# Substitutions in a minibinder against a Caulobacter DUF3833 protein

Target, a DUF3833 domain-containing protein from Caulobacter: MIWRRGERAHVDGDSFEPARLFRPESFFLGRTEGWGVAKGPFGQIVRRCRIHTEGRLDEAYQALHLDELFVWDDGGQEEWRWAMRRGMDGRYAAAEALVGSGIEGRYDGCDYVLSFLRPVQPKGPRFRFVTRFTLLAPDVAMKSVRLSLFGAPIASMVAFHRQID

Starting binder, 80 residues: DDDDDVDLDAIRASARLLFRAFIAGSPGSDSDDAFDEFIEYLEESAEELEDPEEKRLAKRYIRIFKSLLRSLLAERDRRR

Folding the sequences together gives this model.
Amino acid sequence: MIWRRGERAHVDGDSFEPARLFRPESFFLGRTEGWGVAKGPFGQIVRRCRIHTEGRLDEAYQALHLDELFVWDDGGQEEWRWAMRRGMDGRYAAAEALVGSGIEGRYDGCDYVLSFLRPVQPKGPRFRFVTRFTLLAPDVAMKSVRLSLFGAPIASMVAFHRQID
Amino acid sequence: DDDDDVDLDAIRASARLLFRAFIAGSPGSDSDDAFDEFIEYLEESAEELEDPEEKRLAKRYIRIFKSLLRSLLAERDRRR
């Protein structure tokens, strides 16, 4: 399609572009694999990881349960265990094993954004995570994370996930 | 479920993450300067917190981190 007079691009049958909207319950259903880079506050790469996710609908089909495993190149492993549900008002509510319930996601355009406090280990100090998901292709999403402590930026991460079934 | 239940292993895990992010990856050769700069960075950010309870808790954690990060620096220096 070629723009000529500032006309908006059209796709037959379009009223919106659903393929651009990131939907956690759709993208993470089944398995994904990911590749990530974590950076310190001076922009230096401090760790690299592979990420494996597995998402399953519960029996009531009211929530996605998502297991997220990070395998870091320094030998460390971290597991995050999520439950995500679309509420009656169309907003997403999330819970995570070390955060608990009450995580509310919001859209910024087509991107899905989460902000929450989570410790590295139970009973530890809580770090603020701001996580953004951007759909890049029907089966590929970018995840960006900013990490702060006591209001101070500590680290960031960028990862790319691809659906594998 | 208050400070009395603080898990030292969990605090150490957080300290190792901070150590990697600020101290071990620093391009400078002087680890003591990187440590001082990092602690000052946290202290300055904590002073800007508006909630007095959050500020007090942050200052307590920073005191604990100073001790643990010094221990991690000493351990790293012994390996060299």

The target site combines strand residues, including V46, R47, F127, L147, L149 and I154, with loops bearing P41, F42, D74, Q121 to P125, and F150. The binder meets it with three helices. All structures and outcomes described here are computed, and none has been measured. Each candidate is built from and compared with the reference, the best design up to that point.

## Helix 2 and the hydrophobic strands

The first candidate carries A24E/S45A. Binder A24, in helix 1, has no persistent target contact, while S45, in helix 2, rests on target A152. The predicted effect is positive, and the candidate becomes the reference. E24 also lacks a persistent contact, and A45 stays on A152. Alanine may suit the helix and this nonpolar neighbor better than serine, but the two substitutions cannot be credited separately.

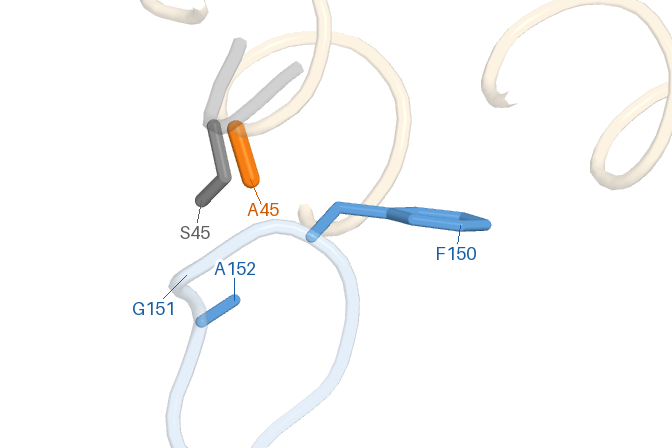
S45A near target F150, G151 and A152, with the old side chain in gray, the new one in orange and target residues in blue. These views use one predicted model apiece and draw its polar contacts as dashes; the text follows the consensus of the predictions, so the two can differ.

L17R/F65Y alters helices 1 and 3. Binder L17 grazes target V120, F127, L147 and I154, and F65 lies against P125 and L149. The predicted effect is strongly negative, so the reference stands. The candidate cannot be placed on the target with confidence, leaving its contacts unknown. Burying a charge or a hydroxyl among nonpolar residues is a plausible cost, and either substitution could be responsible.

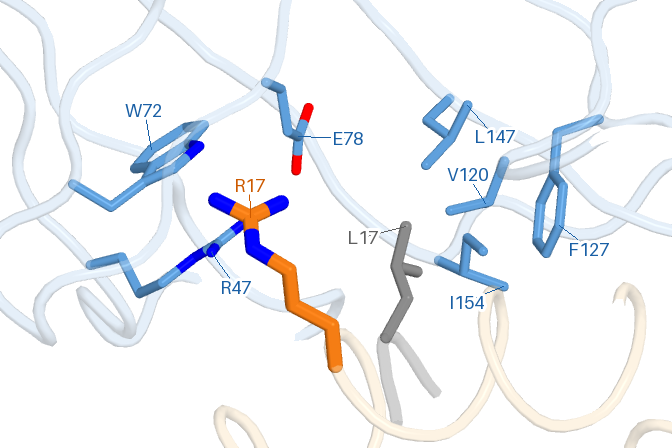
L17R overlaid on the reference pose, near target V120, F127, L147 and I154.

## Helix 1 beside V46 and D74

A21Y enlarges a binder residue whose only contact is a backbone hydrogen bond to target Q44. This has a positive predicted effect and is carried forward. Y21 keeps the bond and packs against A38, K39, V46, R47 and A155, while binder F65 gains contact with F150. The ring probably covers strand surface that alanine cannot reach.

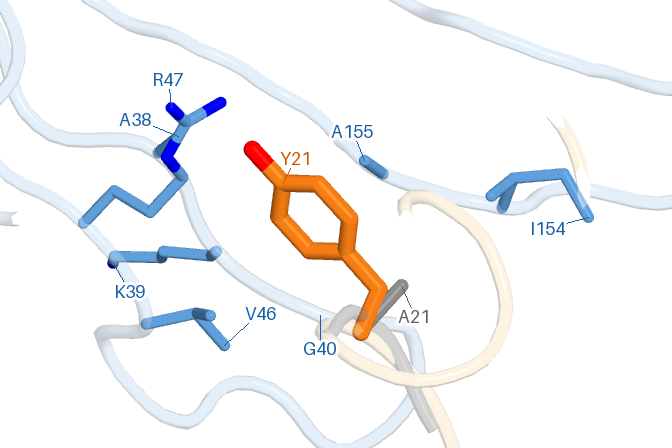
A21Y among target A38, K39, V46, R47 and A155.

The neighboring binder residue, R20, lies along target V46 and R47 and forms a salt bridge with D74, despite the like charge of R47. For R20Y, the predicted effect is negative, and arginine stays. Y20 touches R47 and D74 and hydrogen bonds to the latter, but a neutral bond apparently does not replace the charge pair.

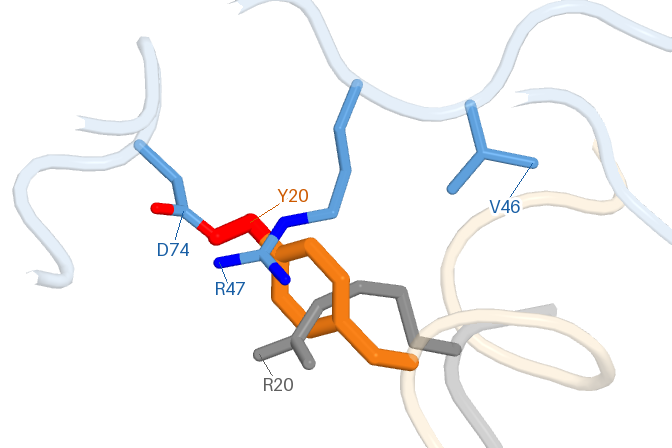
R20Y beside target V46, R47 and D74.

R20E reverses the charge of the same salt-bridging residue. Its predicted effect is also negative. E20 loses the packing, forms no salt bridge with R47 and sits near the like charge of D74. Together, the two candidates suggest that this position benefits from complementing D74.

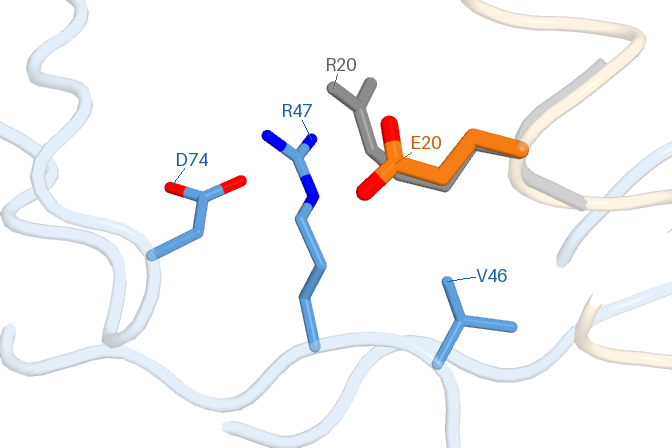
R20E beside target V46, R47 and D74.

## Contacts with the target loops

A13N replaces a helix 1 alanine that rests on target Q121. The predicted effect is negative, and the reference is unchanged. N13 keeps that contact and adds a hydrogen bond to Q121. Elsewhere, binder L17 gains V120 and binder F22 loses I154. The new bond may not repay that loss or the lower helix propensity of asparagine.

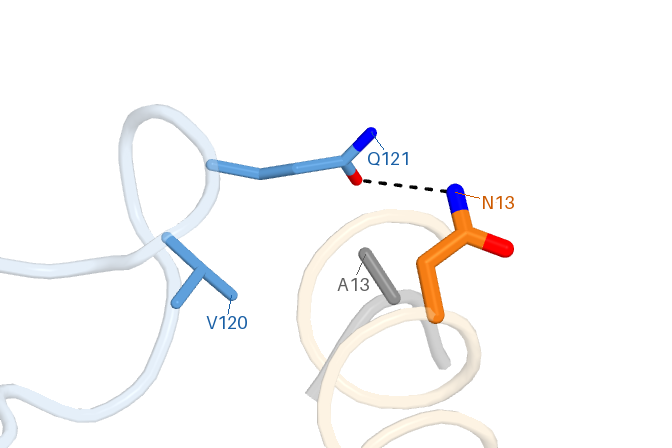
A13N next to target V120 and Q121.

In helix 3, binder A58 sits against target F150. A58S gives a negative predicted effect and is dropped. S58 still touches F150, so the contacts alone offer no explanation. A hydroxyl is probably less suitable than a plain methyl group against this aromatic ring.

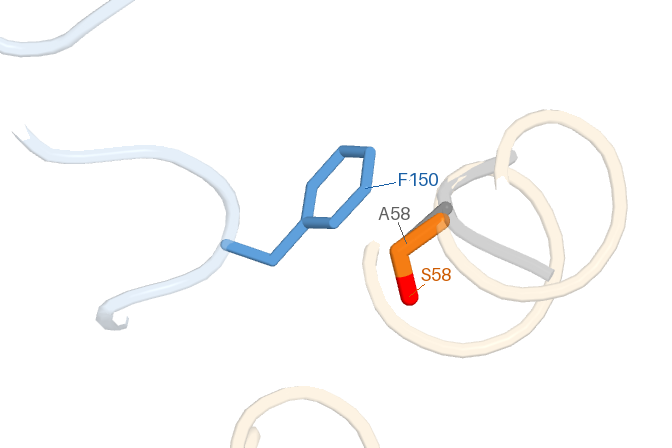
A58S against target F150.

I11T/S26N changes two peripheral binder residues: I11 in helix 1 brushes target P125, and S26 in the following loop brushes F42. Here the predicted effect is positive, and both substitutions enter the reference. T11 remains marginal to the interface, whereas N26 packs against F42. That fuller contact may account for the gain, although neither substitution is tested alone.

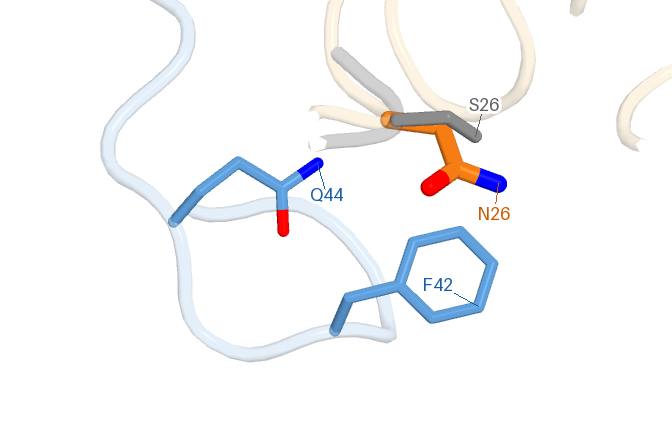
S26N near target F42 and Q44.

F22W enlarges a helix 1 ring that contacts target P41, F42 and I154. The predicted effect is neutral, so phenylalanine is retained. W22 keeps P41 and F42 but loses I154, which binder F38 picks up. Binder Y21 loses a contact with G40 and its backbone bond to Q44. The extra bulk appears to redistribute packing without improving it.

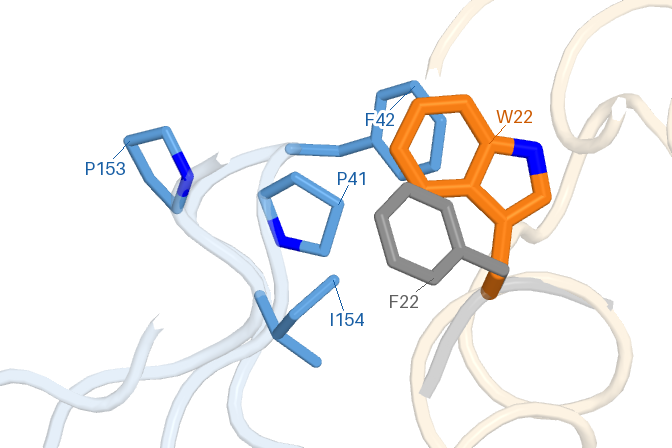
F22W among target P41, F42, P153 and I154.

D7I/A10G lies near the binder's N-terminus, where D7 touches target K123 and A10 skims the loop from Q121 to P125. The pair is neutral in its predicted effect and is not adopted. I7 and G10 make only glancing contacts, while binder V6, T11 and A13 gain K123, P125 and V120, respectively. These gains may offset the looser contact at position 7.

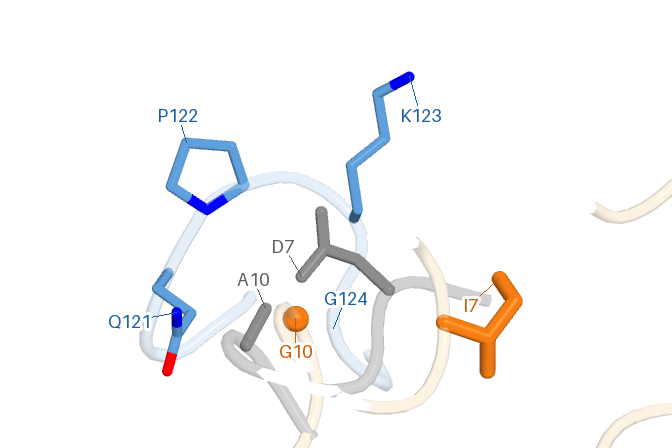
D7I/A10G along target Q121, P122, K123 and G124.

## The surface around A38 and V46

Binder Y21 in the current reference covers target A38, K39, G40, V46, R47 and A155, and its backbone bonds to Q44. With Y21S, the predicted effect is negative, and tyrosine stays. S21 retains only a faint contact with V46. Like alanine, serine is probably too small to cover this surface.

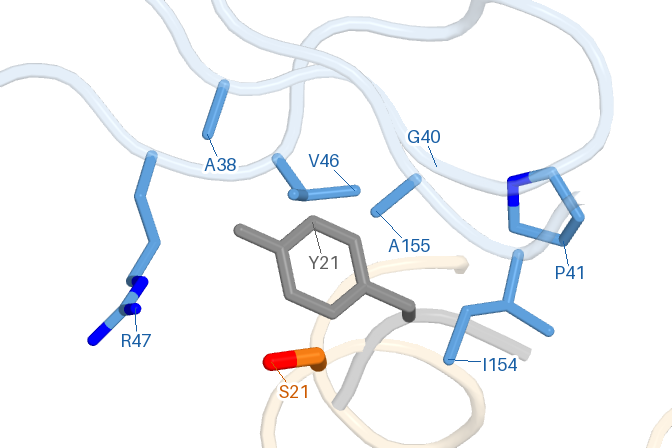
Y21S near target A38, G40, V46, R47 and A155.

Y21I/Y61M replaces the same broadly packed tyrosine together with binder Y61, which lies on target P125 and F150 from helix 3. The predicted effect is neutral, leaving the reference in place. I21 packs against P41 and V46 and keeps the Q44 bond, and M61 preserves both contacts of Y61. Binder P27 gains F42 and F65 trades F150 for P125, while L18 loses F127 and Y41 loses its packing against P153. Sizable aliphatic side chains seem acceptable at both positions, though one substitution could be compensating for the other.

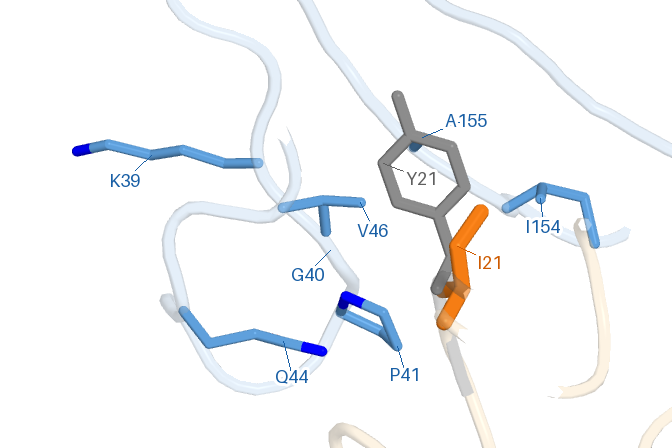
Y21I near target P41, Q44, V46 and I154.

Y21F removes only the hydroxyl from the ring covering this surface. The result is another neutral predicted effect, and Y21 is kept. F21 contacts A38, K39, G40, V46 and A155 but loses R47 and the Q44 bond. Nonpolar bulk therefore appears to matter more than the hydroxyl or that bond.

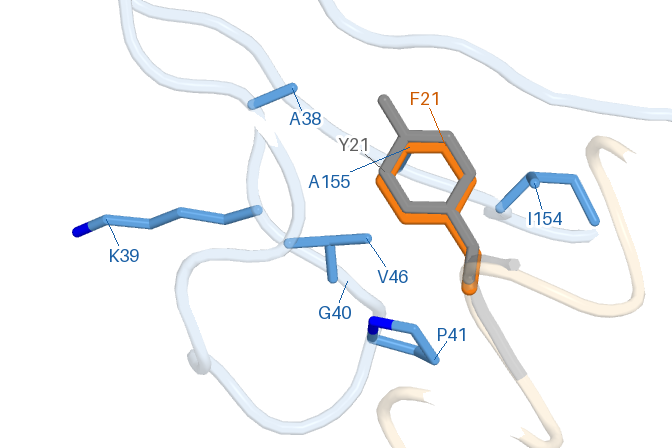
Y21F among target A38, K39, G40, V46 and A155.

## The interface edge and helix 2

A10K lengthens the binder alanine that skims target Q121 to P125. Its predicted effect is neutral, and it is not carried forward. K10 lies against K123, binder D9 forms a backbone hydrogen bond with Q121, and T11 and A13 gain P125 and V120. In exchange, D7 loses K123, Y21 loses the Q44 bond and A45 loses A152. Gains and losses may roughly cancel.

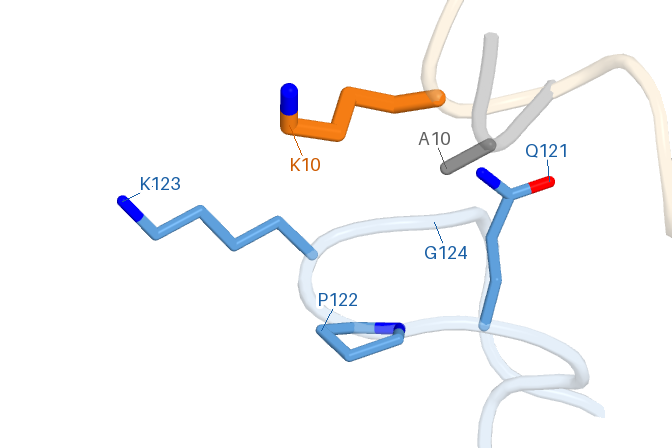
A10K along target Q121, P122, K123 and G124.

F38L changes a helix 2 residue with no lasting target contact. The predicted effect is positive, making this candidate the reference. L38 does not engage the target either. However, binder A13 gains V120, L17 gains L147 and P27 gains F42, while L18 loses F127 and Y21 loses R47 and the Q44 bond. The benefit is presumably indirect, perhaps through the way the binder's helices settle together.

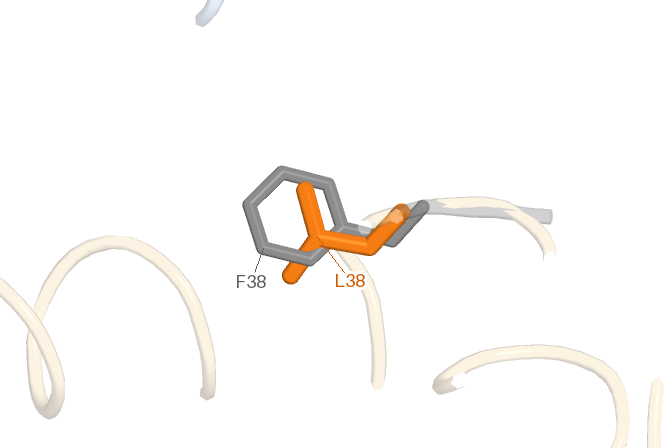
F38L in the binder, with no target residue close enough to be drawn.

## What the target favors

The best design carries I11T/A21Y/A24E/S26N/F38L/S45A. Relative to the starting binder, the predicted effect is strongly positive, and the interface is modelled with confidence.

Final sequence: DDDDDVDLDATRASARLLFRYFIEGNPGSDSDDAFDELIEYLEEAAEELEDPEEKRLAKRYIRIFKSLLRSLLAERDRRR

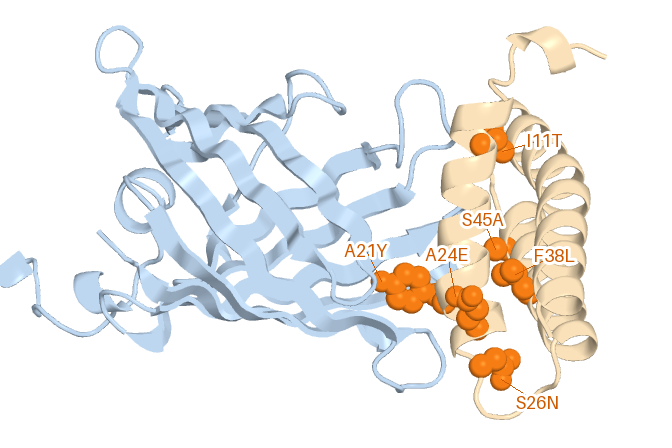
The final complex, with the target in pale blue, the binder in pale orange and side chains that differ from the start as orange spheres.

The predictions favor a largely nonpolar face on helix 1. Binder L17 packs against target F127 and L147, L18 against L149 and I154, and F22 against P41 and I154. Position 21 favors a large hydrophobic side chain over the surface around A38 and V46, with tyrosine and phenylalanine performing alike. Beside it, R20 supplies a positive charge for target D74.

On the other helices, binder Y41 packs against target A152 and P153 and hydrogen bonds to the P153 backbone. Binder A45, L49, A58, I62 and F65 surround target F150, while Y61 and F65 cover P125. Of the residues tried, the predictions favor alanine at positions 13 and 58 and leucine at position 38, away from the target. Positions 7 and 10 appear tolerant.

The predictions disfavor small side chains at 21, loss of the positive charge at 20, and the polar substitutions A13N, A58S and, most strongly, the pair L17R/F65Y. An added hydrogen bond is not enough by itself to improve predicted binding.